# Fitting a minibinder to a TfoX N-terminal domain

The site on this TfoX N-terminal domain-containing protein from Flavobacteriales mixes methionines and aromatic rings with lysines, spread over strands and loops. The chemical problem is to cover the greasy surface without stranding nearby charges. Every structure and binding change here is a computational prediction, not an observation.

Target: MAVDAEYQAYIEQQLEPFGEYQAKSMFGGLGFFRDGVMFGAIMHGAFRLKGDETTAPDYAKYGKKEHEIPGKKMKMPYYEVPQEIMDDPATLKEWAIKAWEIALKTKKPKKKKK

Starting binder, 66 residues: SFLYFVAMEILSFMENPDPELERELLEFVRRWAREHGYEGPADEEFEAAADRFVRRYLRRKRREAQ

Predicted complex (target, then binder):
Amino acid sequence: MAVDAEYQAYIEQQLEPFGEYQAKSMFGGLGFFRDGVMFGAIMHGAFRLKGDETTAPDYAKYGKKEHEIPGKKMKMPYYEVPQEIMDDPATLKEWAIKAWEIALKTKKPKKKKK
Amino acid sequence: SFLYFVAMEILSFMENPDPELERELLEFVRRWAREHGYEGPADEEFEAAADRFVRRYLRRKRREAQ
């Protein structure tokens, strides 16, 4: 089974203060979307939030690093959420908002505007 | 390229992606972009189509491994 149901239920319980989002099964994991933009995911059994250089230090305090694709030297901008933060819905909300804002910025079209 | 990054994000969900899947997935993403004019963020329709593509690929490989 791709995603543990009790784990998913706990994450969604803790995310309740974040407000509206949709969780969707995908690629053997779970994607978390707001307004069609993925801000988080359950990958390899752990809930992760999108991050960048502005939030990386927050994750580093808990020993969390950018996710690395197995066998590639490429890293994806997703960070495992520390248990201490998962257990604190008010702080988790703040981190999820930052993740969504980062997702919005990085999801803007990279095409040359005319 | 942005389309390569999109393909790699999908692969990041997977435990042990092989080079054939990577190549076919990139081709799928490029085809999608041409047909829908897509260069922006992934949407629900794309995500669903990509998921179906990956599932079909995995089923095919399972049969071939018999």

Each round mutates the current lead, initially the starting binder, and is compared with it.

## Helix 1 and the central surface

Round 1 combines F5M, M8F and E9N in the binder's first helix. Phe5 and Met8 lie against the target's loop around Met74, while Glu9 hydrogen-bonds to the target's Tyr78. This form is predicted to grip less tightly and is dropped. It has no reliable pose, and the loss cannot be assigned to one mutation.

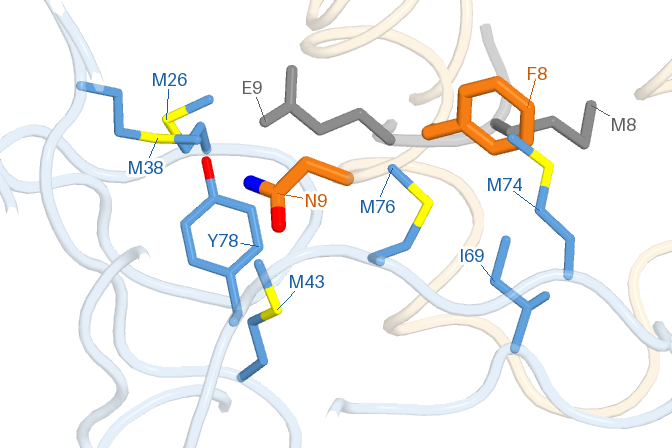
M8F and E9N, overlaid on the earlier pose near target Ile69, Met74 and Tyr78, with old side chains gray, new ones orange and target residues blue. Here and below, any dashes link polar atoms that lie close in one sampled model; the discussion ignores those that don't recur across predictions.

Round 2 makes F2Q and S12M in the same helix. Phe2 has no stable contact, and Ser12 offers only a backbone hydrogen bond to the target's His44. The pair is predicted to enhance affinity and becomes the current lead. Met12 keeps that bond and nestles among the target's Met43, Ile69, Met76 and Tyr78, while Gln2 bonds to the backbone of its Lys107. Filling a hydrophobic gap probably helps, though neither mutation is tested alone.

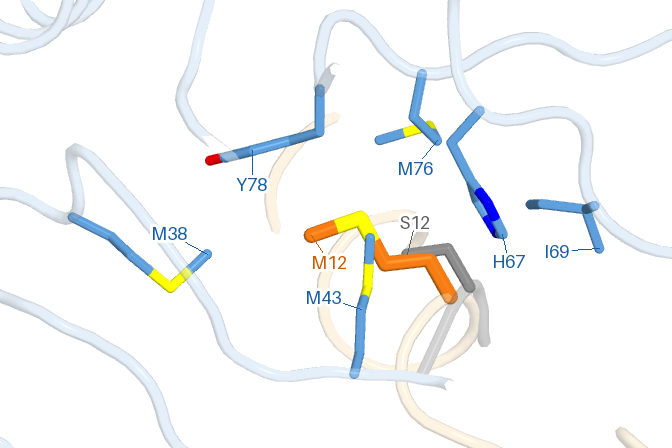
S12M among target Met43, Ile69, Met76 and Tyr78.

Round 3 introduces M8V and F13Y. Met8 touches the target's Ile69, Met74 and Met76; Phe13 sits among its Met26, Gly29, Leu30, Met38, Ala41 and Met43. The predicted effect is strongly unfavorable, and both are discarded. No convincing pose emerges. Valine may be too short, or the tyrosine hydroxyl may suit this nonpolar pocket poorly.

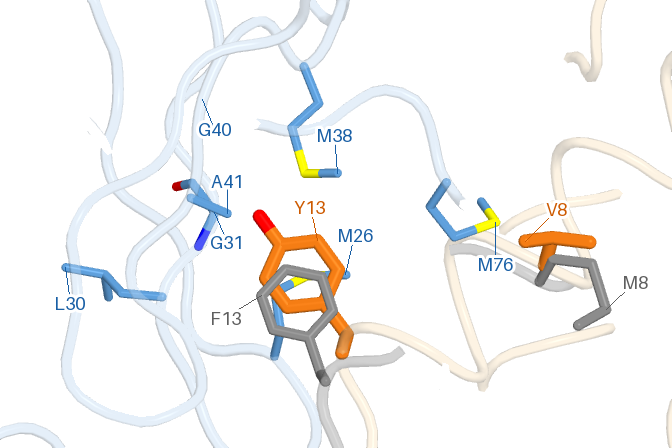
F13Y and M8V, overlaid on the earlier pose near target Met26, Met38, Ala41 and Met76.

Round 4 tests E9L alone. Glu9 now forms a salt bridge with the target's Lys50, besides bonding to its Tyr78 and touching its Met38. Modelled engagement wanes sharply, so Glu9 stays. The pose is uncertain, but leucine can make neither polar interaction, suggesting that this position needs a carboxylate despite its greasy neighbors.

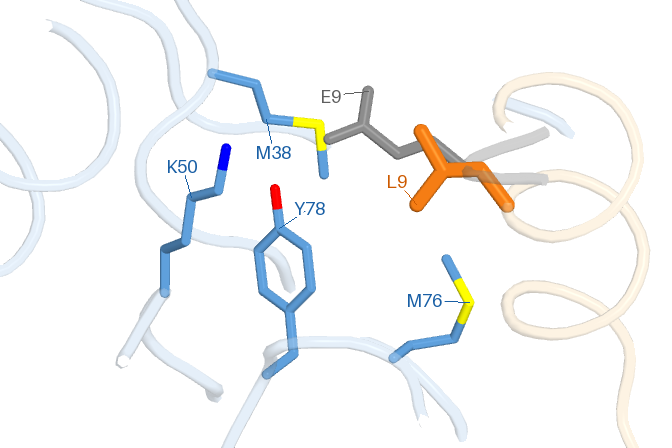
E9L near target Met38, Lys50 and Tyr78.

Round 5 pairs F13M, in the nonpolar pocket, with V54I in helix 3, where valine rests on the target's Phe27. The variant is expected to bind worse and is set aside. It too lacks a dependable pose. Flexible methionine may fill the pocket less well than a flat ring, though isoleucine could share the blame.

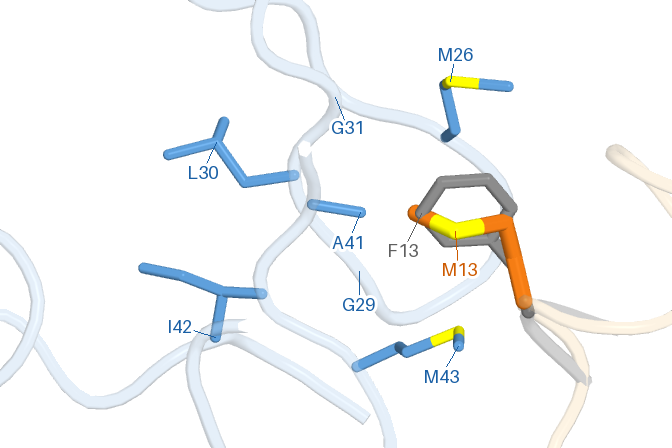
F13M near target Met26, Gly29, Ala41 and Met43.

## The loop after helix 1

Round 6 makes P17F, replacing a loop proline that only grazes the target's Ile69. This form is predicted to grip more tightly and takes the lead. Phe17 lies against the target's Ile69 and Lys72, plausibly covering nonpolar surface beyond proline's reach, including the hydrocarbon stem of the lysine.

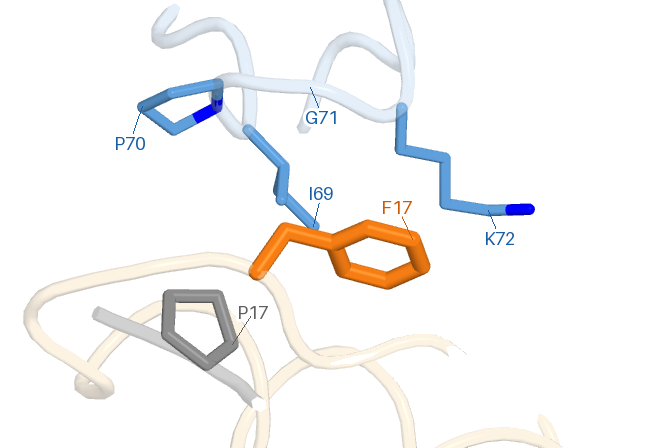
P17F beside target Ile69, Pro70, Gly71 and Lys72.

Round 7 enlarges that ring on the target's Ile69 and Lys72 with F17W. The mutation is predicted to reduce affinity, so Phe17 remains. Trp17 keeps both partners and adds the target's Met74, but the binder's Met12 loses the target's Ile69. The bulkier ring may disturb neighboring packing.

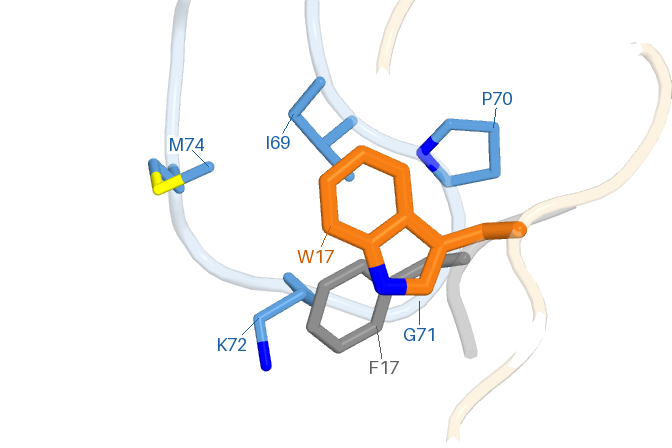
F17W beside target Ile69, Lys72 and Met74.

## The second loop and helix 3

Round 8 combines A42F and L58R. Ala42, in the loop before helix 3, brushes the target's Lys107; Leu58, within that helix, touches its Phe27. The computed effect is favorable, and both are kept. Phe42 settles against the target's Met26, Phe33 and Met38, with a backbone hydrogen bond to the last, while Arg58 finds no lasting partner. The newly covered hydrophobic patch is the likelier explanation, though the two are not separated.

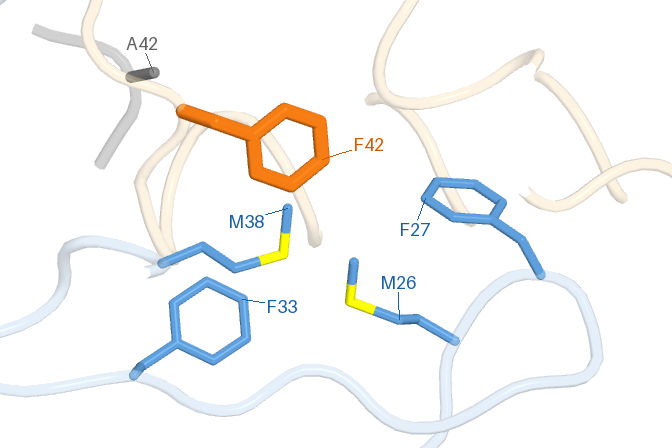
A42F near target Met26, Phe33 and Met38, with the old binder overlaid on the new pose.

Round 9 makes S1Q and P41Y. The terminal Ser1 has no regular partner, and the loop's Pro41 touches the target's Val37 and Lys107. Predicted engagement wanes, and the lead stands. Gln1 remains free, Tyr41 retains only the lysine, and the binder's Phe42 loses its backbone bond to the target's Met38. A shifted loop could be responsible.

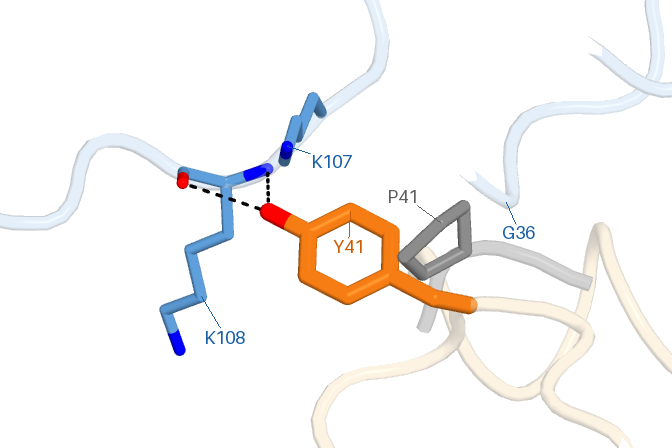
P41Y near target Gly36, Lys107 and Lys108, with the old binder overlaid on the new pose.

Round 10 tries E39L and D51N. The loop's Glu39 skims the target's Thr106 and Lys108, and Asp51 in helix 3 lightly meets its Phe27. The variant probably binds worse, by prediction, and is dropped. Asn51 bonds to the target's Phe27 backbone, but Leu39 finds no partner, and the binder's Phe42 and Glu44 lose backbone bonds to the target. Those losses may outweigh the gain.

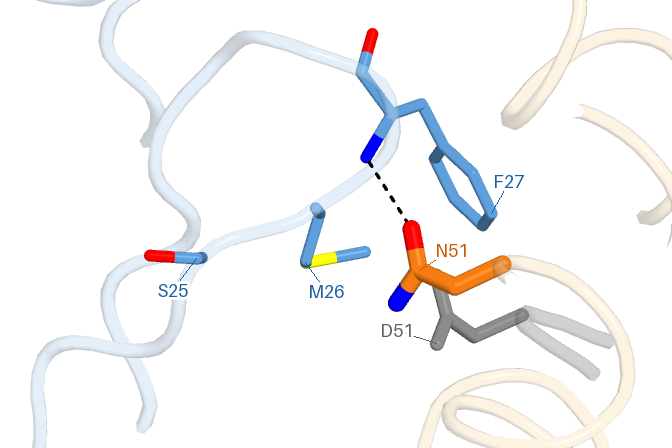
D51N near target Ser25, Met26 and Phe27.

Round 11 brings E39Y, E44D and E47W together. Glu39 is still at the fringe; in helix 3, Glu44 touches the target's Phe33 and Gly36, and Glu47 touches its Met26 and pairs with its Lys24. This form is predicted to grip more tightly and becomes the current lead. Trp47 spreads over the target's Met26, Phe27 and Phe33, Asp44 takes over the Lys24 salt bridge, and Tyr39 leans on the target's Lys110. The combination seems to add aromatic packing while keeping the charge paired.

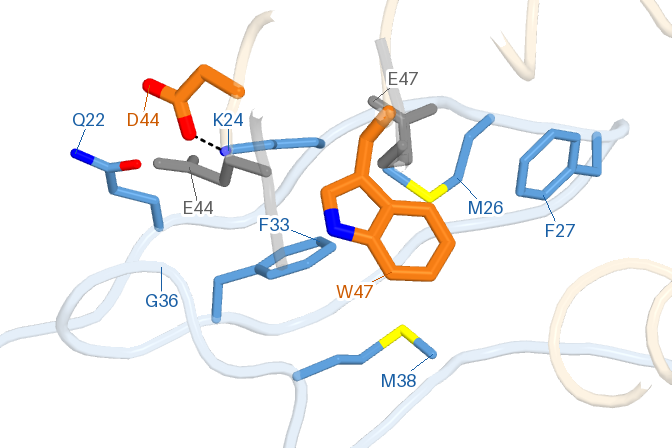
E47W and E44D near target Lys24, Met26, Phe27 and Phe33.

## Helix 1 and the flanking contacts

Round 12 combines F13L, E15P and D51E. Phe13 occupies its pocket, the loop's Glu15 grazes the target's His44 and Pro70, and Asp51 now bonds to its Phe27 backbone. The set is predicted to reduce affinity greatly and is discarded. Leu13 misses the target's Ala41, Glu51 loses the hydrogen bond, and Pro15 makes only glancing contacts. Poorer pocket filling, an overlong acid or a constrained backbone could each contribute.

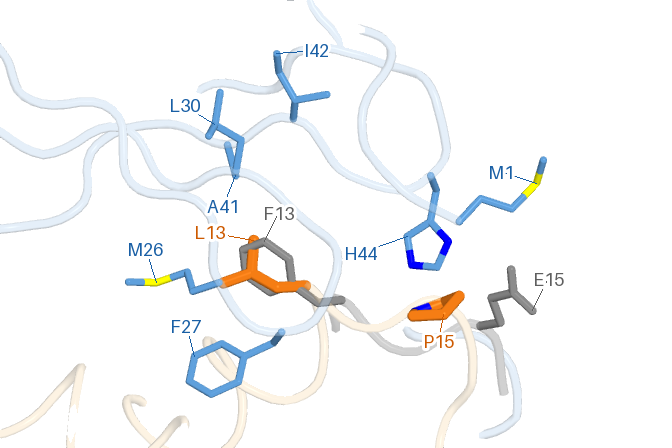
F13L and E15P near target Met26, Phe27, Ala41 and His44.

Round 13 makes E15M, at that same marginal loop position, and D44Y, replacing the partner of the target's Lys24. The modelled effect is strongly unfavorable, so neither is kept. Met15 touches the target's His44, and Tyr44 its Lys24 and Phe33, but the salt bridge is gone and several helix 1 contacts slip. Extra packing apparently cannot make up for these losses.

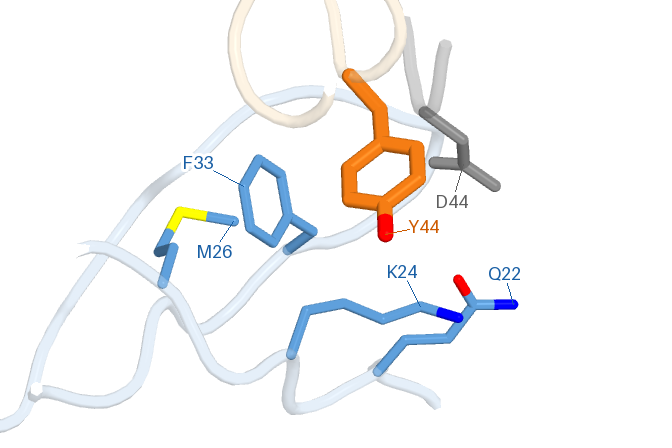
D44Y near target Lys24, Met26 and Phe33.

Round 14 tests Q2N in helix 1, where Gln2 no longer holds a steady contact. Predicted engagement persists essentially unchanged, and the lead keeps Gln2. Asn2 merely brushes the target's Lys108, consistent with a peripheral position that accepts either amide.

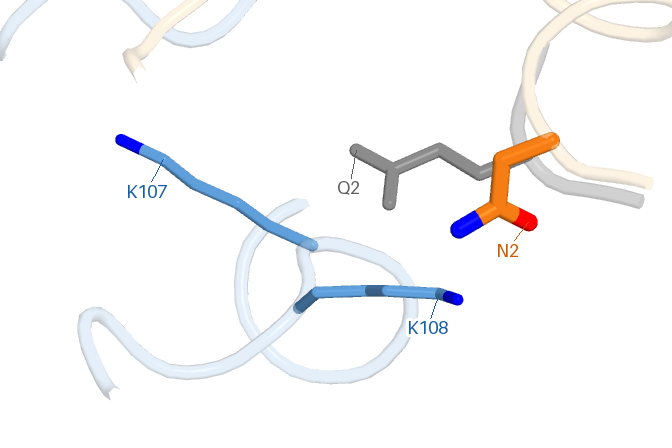
Q2N near target Lys107 and Lys108.

Round 15 introduces E9V, I10M and M14E. Glu9 bonds to the target's Lys50 and Tyr78, while Ile10 and Met14, just past the helix, rest on its Phe27. The variant is expected to bind worse and is dropped. Val9 keeps only the target's Met38; Met10 still reaches its Phe27, but Glu14 does not. Losing the carboxylate at position 9 is a likely cause, as in round 4, and lost hydrophobic cover may add to it.

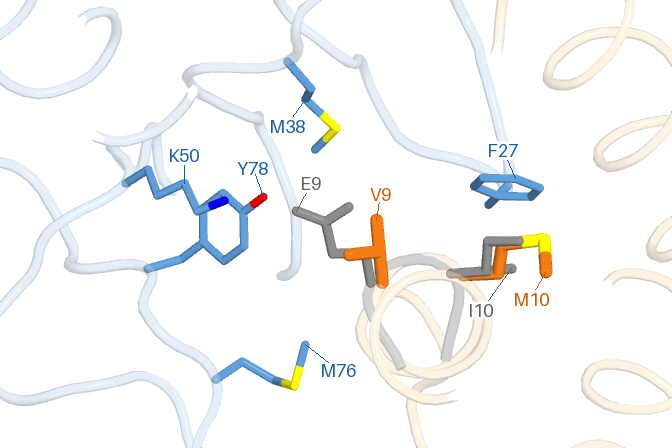
E9V and I10M near target Phe27, Met38, Lys50 and Tyr78.

Round 16 makes P41Y alone, at a loop proline that now has no stable contact. This form is predicted to grip more tightly and is kept. Tyr41 lies against the target's Gly36 and Lys107. Unlike in round 9, it has no proline contacts to displace and no accompanying S1Q; either difference could explain the reversal.

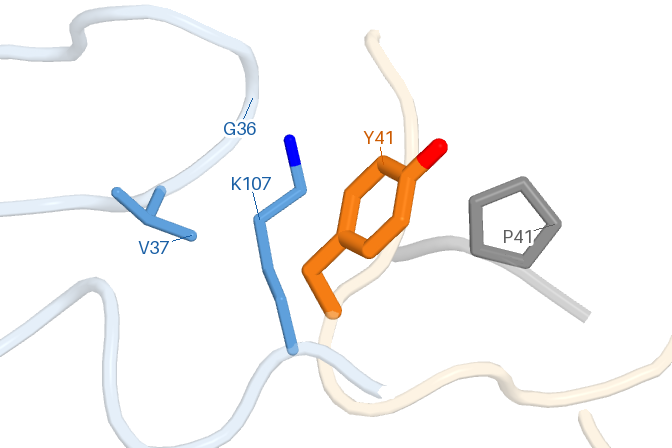
P41Y near target Gly36, Val37 and Lys107, with the old binder overlaid on the new pose.

## The whole interface

The best design carries F2Q, S12M, P17F, E39Y, P41Y, A42F, E44D, E47W and L58R. It has a confidently modelled interface and is predicted to bind far better than the starting binder.

Final binder: SQLYFVAMEILMFMENFDPELERELLEFVRRWAREHGYYGYFDDEFWAAADRFVRRYRRRKRREAQ

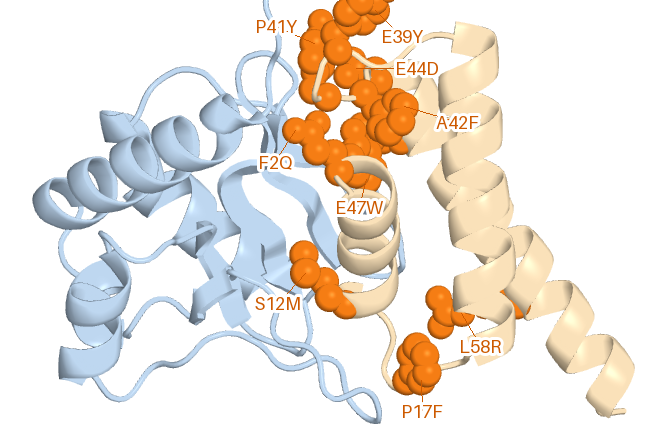
The final complex, with the target pale blue, the binder pale orange and side chains that differ from the start as orange spheres.

The predictions favor a hydrophobic center on helix 1. The binder's Phe5, Met8 and Met12 cover the target's methionine-rich surface, and Phe13 fills the pocket by its Ala41 and Met43. The binder's Ile10, Met14, Trp47, Ala50 and Val54 surround the target's Phe27. At the edges, aromatic rings at binder positions 17, 39 and 41 lie along target lysines. Phe42 arrives with a predicted gain but has no steady contact in the final model.

They also favor well-placed acids: the binder's Glu9 for the target's Lys50 and Tyr78, Asp44 for its Lys24, and Asp51 for its Phe27 backbone. The clearest changes to avoid, each tested alone, are leucine at position 9 and tryptophan at 17. Replacing Phe13 or removing the acid at 44 also looks costly, although that evidence comes only from combined mutations.